# Fitting a helical minibinder to a DUF3850 surface

A protein surface that mixes aromatic rings, charged side chains and exposed backbone asks several things of a binder at once. Rings need to be covered, charges need compatible neighbours, and backbone groups that give up water need new hydrogen bonds. Our target, a DUF3850 domain-containing protein from Chloroflexota, presents such a site, built mostly from strands and loops.

The target sequence is: MIQQNLTTITIERRNYGRRYSELPVDKIDRDGFEIDCAGAYARPAHYDLCAGDIVRWREGERAIEAVIVAVARGDDLVSVTIADAHPLPPEFFYY

The starting design is a minibinder of 82 residues: SNLNIPVDPNLPPKERYRHVNEAVTANARELLKSGPTDAEVDAFADRMFEQYGGLVDQERFAAFLLVVAEVTMRRARHRRAQ

The two are predicted to dock like this:
Amino acid sequence: MIQQNLTTITIERRNYGRRYSELPVDKIDRDGFEIDCAGAYARPAHYDLCAGDIVRWREGERAIEAVIVAVARGDDLVSVTIADAHPLPPEFFYY
Amino acid sequence: SNLNIPVDPNLPPKERYRHVNEAVTANARELLKSGPTDAEVDAFADRMFEQYGGLVDQERFAAFLLVVAEVTMRRARHRRAQ
Repeated sequence: MIQQNLTTITIERRNYGRRYSELPVDKIDRDGFEIDCAGAYARPAHYDLCAGDIVRWREGERAIEAVIVAVARGDDLVSVTIADAHPLPPEFFYY
Repeated sequence: SNLNIPVDPNLPPKERYRHVNEAVTANARELLKSGPTDAEVDAFADRMFEQYGGLVDQERFAAFLLVVAEVTMRRARHRRAQ
């Protein structure tokens, strides 16, 4: 079986720079992403995510950028709502 | 591996934290190339805390290192499964 791609995102904070590079997420779409912490070493509280943070990820060869608008932390789940998802120019390099 | 990236201790606290995060991230990428075990990632996090923890708020930095360790472990395990 061909290798399944690990879905990762980059998180940047204005005036602080990159918070996380290649952060694995359990799903991401134009409305948000989740990080499943069940059985994990890092807990929801350890993830430093804030409204206003910039999220970038790839859909195929296209880089997509969005902004975090809300972060909800459950016992074993980080649920992040994003907005203003839009493609970046093809030559953009954000890693 | 240890890239031994210096961080200027005279930078304002916010900038020191940013540079420390970038240095840790670069080291984690280098470590990932070697296919580290979970134990090797734990040791890496300890080395990063020892190397940079005096430059930043230690509670905040410990939380960051837990996330970096988790990320590195997940990515290393993913690569081995492929």

All structures and changes in binding described here come from computation, not experiment.

At the start, the binder's third helix supplies most of the interface, running past the target's Tyr20, Pro24, Tyr41 and His46. Its first helix reaches the target around Tyr16 and Ser21. Each variant is built on the current lead, meaning the best design so far, and compared with it.

## Helix 3 and the target's aromatic residues

Ala69→Leu, in the binder's third helix, is expected to hurt binding badly. Alanine rests against the target's Tyr41, whereas the leucine variant cannot be placed reliably on the target, so there are no new contacts to inspect. A reasonable inference is that the space beside this tyrosine suits a methyl group and little more.

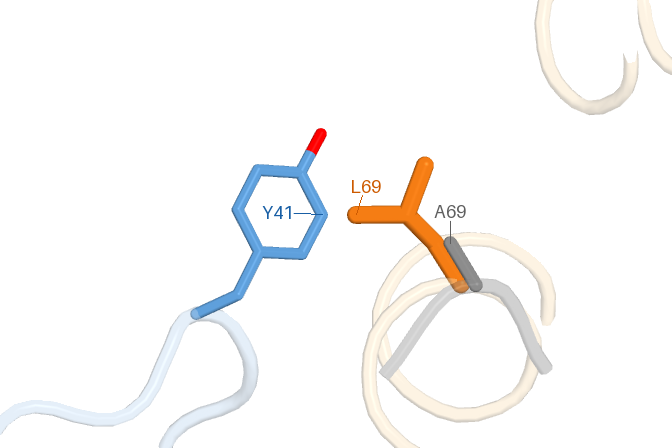
Ala69→Leu beside the target's Tyr41, with the variant overlaid on the earlier pose, the old side chain in gray, the new one in orange and the target in blue. Each close-up shows one of several predicted models, with close polar atoms joined by dashes; the text counts only contacts that most of the models share.

Val67→Leu, on the same helix, scores far below the current lead. Valine touches the target's Tyr20, His46 and Tyr47. Leucine keeps the tyrosines but trades His46 for Leu23, while the binder's Lys14 and Arg18 lose contact with the target's Tyr16. The longer side chain may shift how the binder sits, and a new salt bridge from its Arg74 to the target's Asp26 does not compensate.

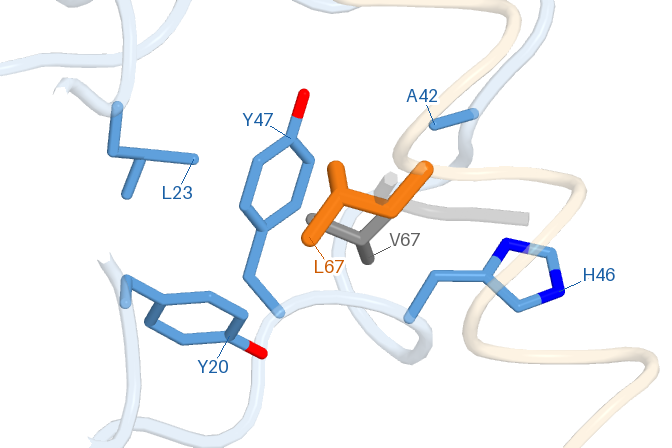
Val67→Leu among the target's Tyr20, Leu23, His46 and Tyr47.

Arg60→Leu, earlier in helix 3, is predicted to be neutral and is not kept. Arginine only grazes the target's Tyr16 and Asp48, and leucine finds no consistent partner. The binder's Arg29 also loses its hydrogen bond to the target's Ser21, at no evident cost. Position 60 seems too peripheral for this change of chemistry to matter.

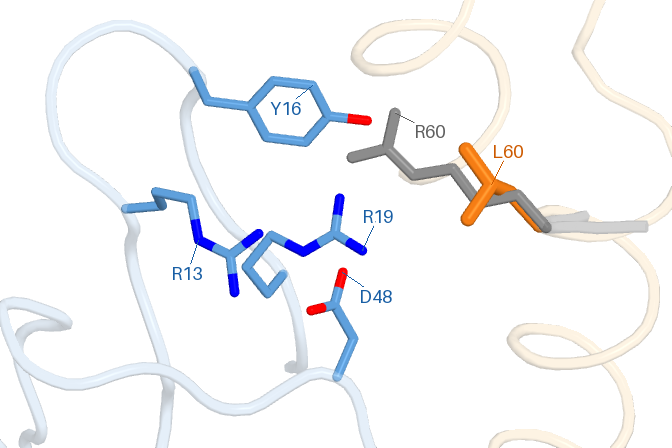
Arg60→Leu with the target's Arg13, Tyr16, Arg19 and Asp48.

With Glu70→Met, the design is expected to be a much weaker binder. This helix 3 glutamate lies along the target's loop from Ala40 to Ala42 and hydrogen bonds to the backbone of Tyr41 and Ala42. With methionine, no convincing bound arrangement emerges. A carboxylate is a good acceptor for backbone NH groups, a role that methionine probably cannot fill.

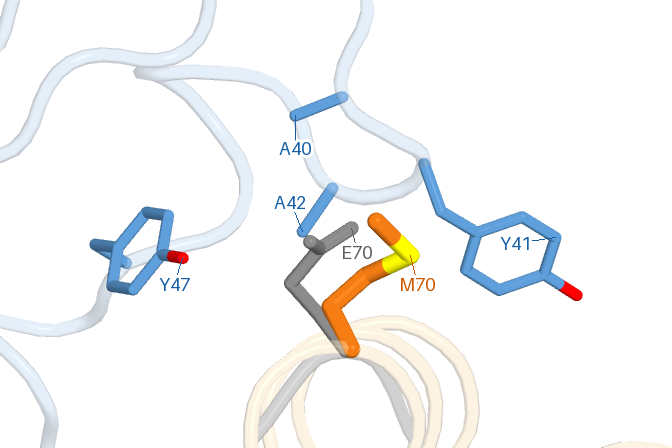
Glu70→Met, superimposed on the earlier pose, with the target's Ala40, Tyr41, Ala42 and Tyr47.

Leu66→Ala, a helical turn away, is predicted to be beneficial and becomes the current lead. Leucine touches the target's Tyr41 and His46, while alanine keeps only His46. Elsewhere, the binder's Arg74 gains the salt bridge to the target's Asp26, and its Arg29 loses the hydrogen bond to the target's Ser21. Removing bulk may let the helix settle more comfortably, even though this residue now touches less.

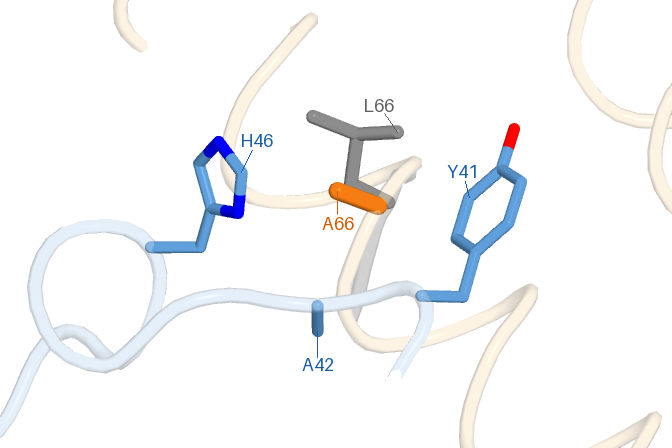
Leu66→Ala next to the target's Tyr41, Ala42 and His46.

When Ala69→Met is added to that lead, the modelled interface deteriorates sharply. Methionine still meets the target's Tyr41, as alanine does, but that tyrosine loses its hydrogen bond with the binder's Asp42 and its close packing with the binder's Glu70. As with leucine, the likely problem is size: even a flexible side chain appears to disturb its neighbours here.

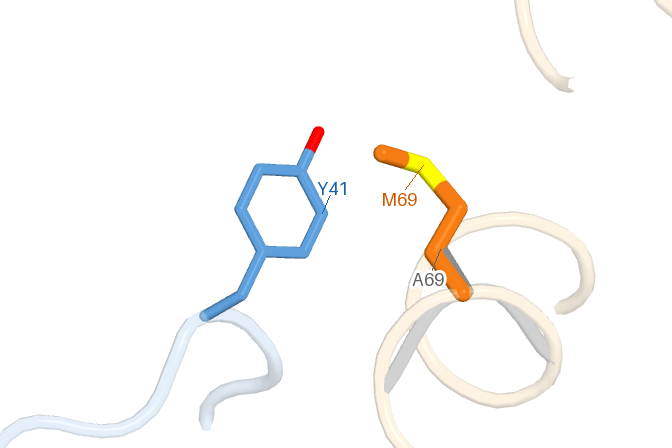
Ala69→Met alongside the target's Tyr41.

## The contacts from helices 1 and 2

Asn21→Arg in helix 1 and Asp42→Ile in helix 2 are together expected to help, and both join Ala66 in the current lead. Asparagine merely brushes the target's Tyr16 and Arg19, whereas the longer arginine hydrogen bonds to the backbone of the target's Tyr16 and Arg18, despite approaching the positive charge of Arg19. Isoleucine gives up aspartate's hydrogen bond to the target's Tyr41 but stays against it, offering a nonpolar surface. The binder's Arg74 loses its salt bridge to the target's Asp26. The gain could come from the backbone bonds, the greasier contact or both, since neither mutation is tested alone.

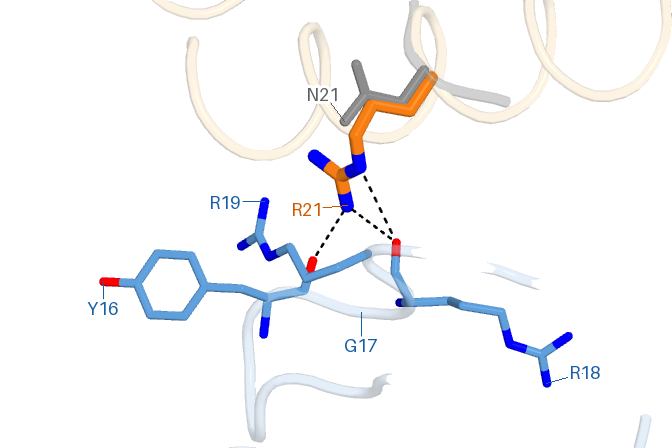
Asn21→Arg beside the target's Tyr16, Gly17, Arg18 and Arg19.

## Around the target's Tyr20, His46 and Pro24

A variant combining Val67→Tyr and Arg79→Asn, both in helix 3, scores far below the current lead. Position 79 has no lasting contact with the target before or after. Tyrosine at 67 behaves like leucine, exchanging the target's His46 for Leu23. The binder's Arg21 loses its backbone hydrogen bonds, though it gains a different bond to the target's Tyr16. Crowding at 67 is the likelier cause, but the paired change leaves that unproven.

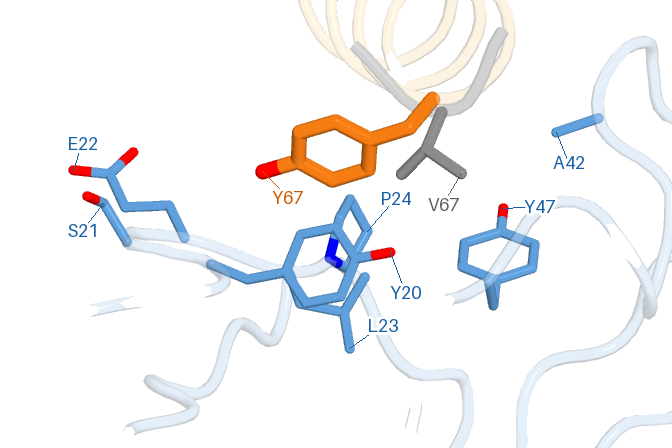
Val67→Tyr with target residues including Tyr20, Leu23, Pro24 and Tyr47.

Pairing Val67→Tyr with Gln82→Ser, at the binder's C terminus, is predicted to be strongly deleterious. Serine drops glutamine's hydrogen bond to the backbone of the target's Gln4. Tyrosine again meets the target's Leu23 in place of His46, and the binder's Lys14 loses its hold on the target's Asn15 and Tyr16. Neither mutation is isolated, but every variant with a larger residue at 67 disturbs helix 1 contacts, suggesting that bulk here is felt across the interface.

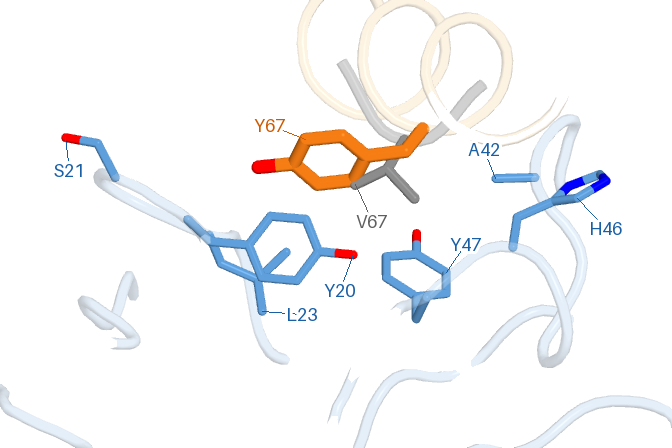
Val67→Tyr with target residues including Tyr20, Leu23, His46 and Tyr47.

Ala63→Ser is expected to make little difference, so alanine stays. Both side chains sit against the target's His46 from helix 3, and no other contacts change. Serine is apparently small enough to fit, with no clear benefit from its hydroxyl.

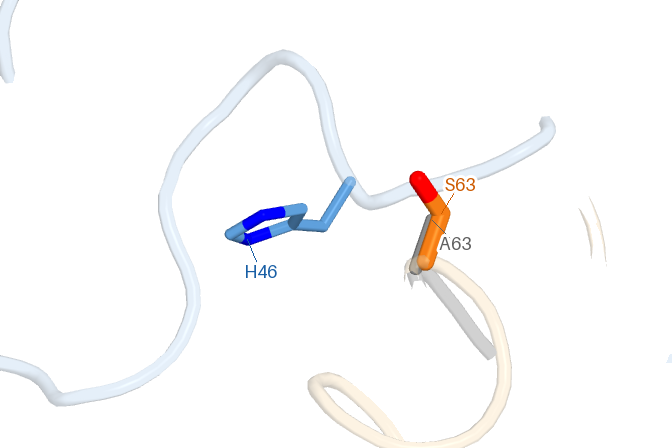
Ala63→Ser next to the target's His46.

With Val71→Ser, farther along helix 3, the modelled interface improves, and the current lead takes on the serine. Like valine, it touches the target's Pro24, so the differences lie elsewhere. The binder's Arg29 and Arg74 gain salt bridges to the target's Glu22 and Asp26, respectively, and its Arg75 comes up against the target's Pro24. A smaller, more polar residue may let these arginines approach the acidic stretch more closely.

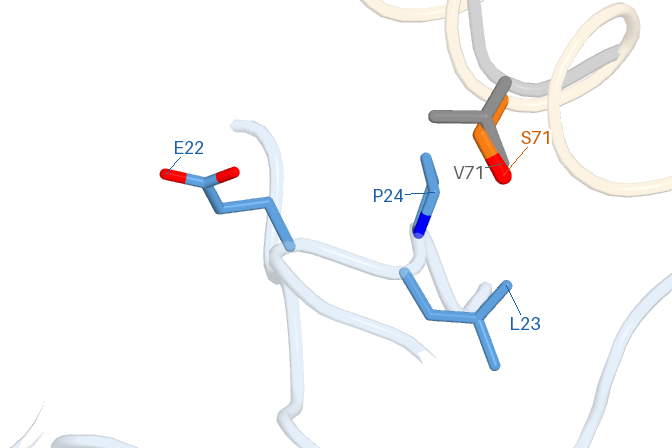
Val71→Ser with the target's Glu22, Leu23 and Pro24.

## The binder's charged side chains

Arg18→Lys in helix 1, together with Arg74→Gly in helix 3, is expected to give a far weaker binder. In the current lead, the binder's Arg18 only skims the target's Tyr16. Its Arg74 does much more, lying against the target's Pro24, pairing with Asp26 and hydrogen bonding to the backbone of Asp36. The variant has no dependable placement. Losing Arg74 is the more plausible cause, especially as glycine also tends to destabilize helices, although the two effects cannot be separated.

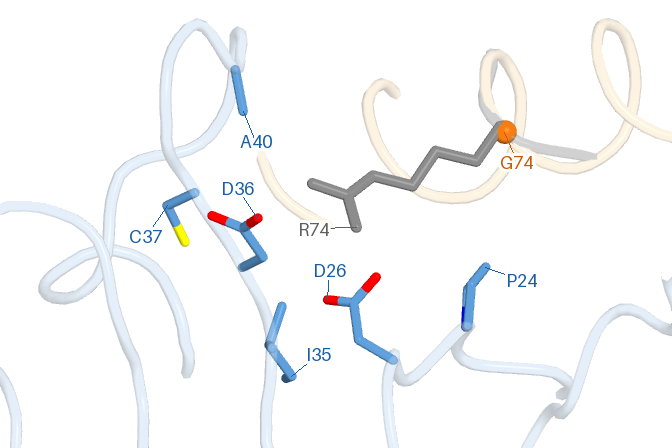
Arg74→Gly, overlaid on the earlier pose, with target residues including Pro24, Asp26 and Asp36.

Changing both Glu70→Tyr and Arg74→Met is expected to hurt severely. The original residues hydrogen bond to the target's backbone, glutamate at Tyr41 and Ala42 and arginine at Asp36. Neither replacement keeps a stable contact with the target, and the binder's Arg75 leaves the target's Pro24. Large uncharged side chains seem poor substitutes for this polar pair, though each one's share of the loss is unknown.

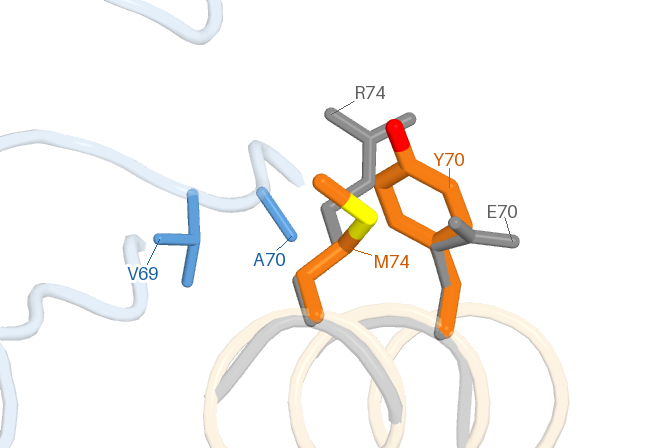
Glu70→Tyr and Arg74→Met, with the old binder superimposed on the new pose and the target's own Val69 and Ala70 drawn.

Glu70→Asp scores about level with the current lead, which keeps its glutamate. The shorter aspartate no longer touches the target's Ala40 but preserves the hydrogen bonds to the backbone of Tyr41 and Ala42. Set beside the methionine result, this suggests that the carboxylate matters more than the exact length of the side chain.

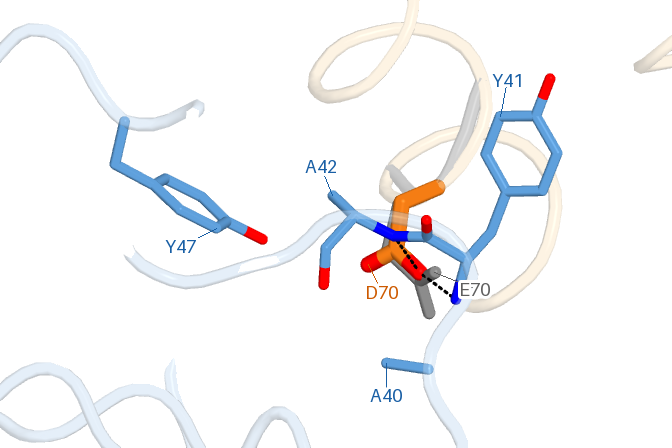
Glu70→Asp beside the target's Ala40, Tyr41, Ala42 and Tyr47.

The combination of Glu70→Asp and Arg75→Ile is predicted to be neutral, and neither is adopted. Aspartate again holds the target's backbone. Isoleucine, late in helix 3, retains arginine's contacts with the target's Leu6 and Pro24 but gives up the salt bridge to Glu22. That bridge appears dispensable here, perhaps because the binder's Arg29 also pairs with the same glutamate.

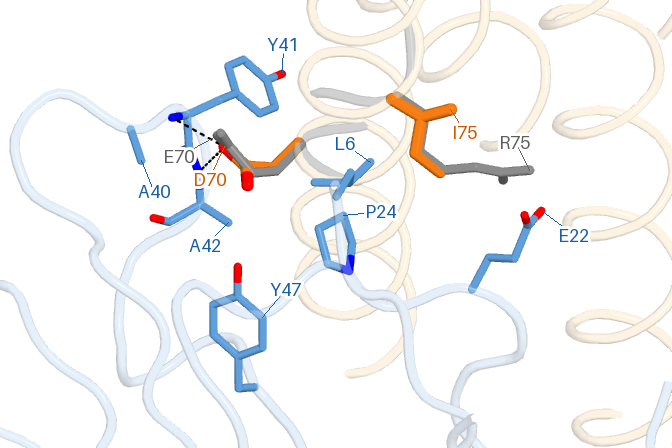
Glu70→Asp and Arg75→Ile with target residues including Leu6, Glu22, Pro24, Tyr41 and Ala42.

Lys14→Glu, a charge reversal in helix 1, leaves predicted binding essentially unchanged, and lysine remains. Glutamate loses the hydrogen bond to the backbone of the target's Asn15 but still leans on Tyr16. Either side chain can lay methylene groups against a ring, which may explain why the charge matters so little.

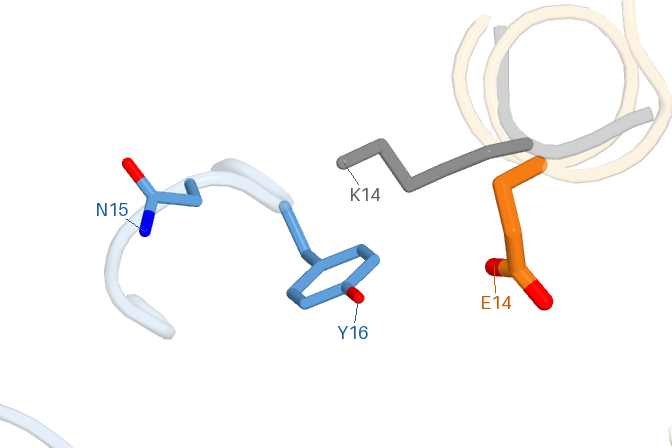
Lys14→Glu with the target's Asn15 and Tyr16.

## The interface as a whole

The best design in the series carries Asn21→Arg, Asp42→Ile, Leu66→Ala and Val71→Ser. It is expected to be a much stronger binder than the starting design, and its interface is modelled with confidence.

Its sequence is: SNLNIPVDPNLPPKERYRHVREAVTANARELLKSGPTDAEVIAFADRMFEQYGGLVDQERFAAFLAVVAESTMRRARHRRAQ

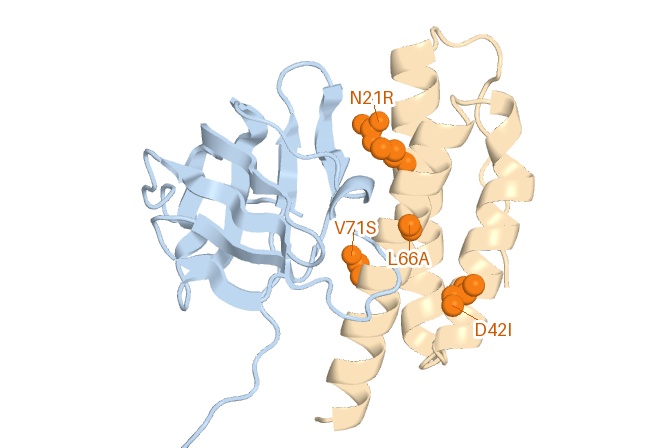
The final complex, with the target in pale blue, the binder in pale orange and the side chains that differ from the start as orange spheres.

The predictions favor a binder whose third helix presents compact side chains to the target's rings. That means alanine or serine at 63 and alanine at 66 against the target's His46, valine at 67 among its Tyr20, His46 and Tyr47, alanine at 69 against its Tyr41, and serine at 71 beside its Pro24.

They also favor polar groups that reach the target's backbone: glutamate or aspartate at binder position 70 and, on the evidence of paired mutations, arginine at 74. From the other helices, the binder's Arg21 and Ile42 are favored as a pair. Binder positions 14, 60 and 75 tolerate the substitutions tried.

The changes to avoid, according to the predictions, are extra bulk at 67 or 69, loss of the carboxylate at 70 and probably loss of the arginine at 74. This target appears to suit a helix that lies close to its surface, with small residues leaving room for the longer polar ones to find their partners.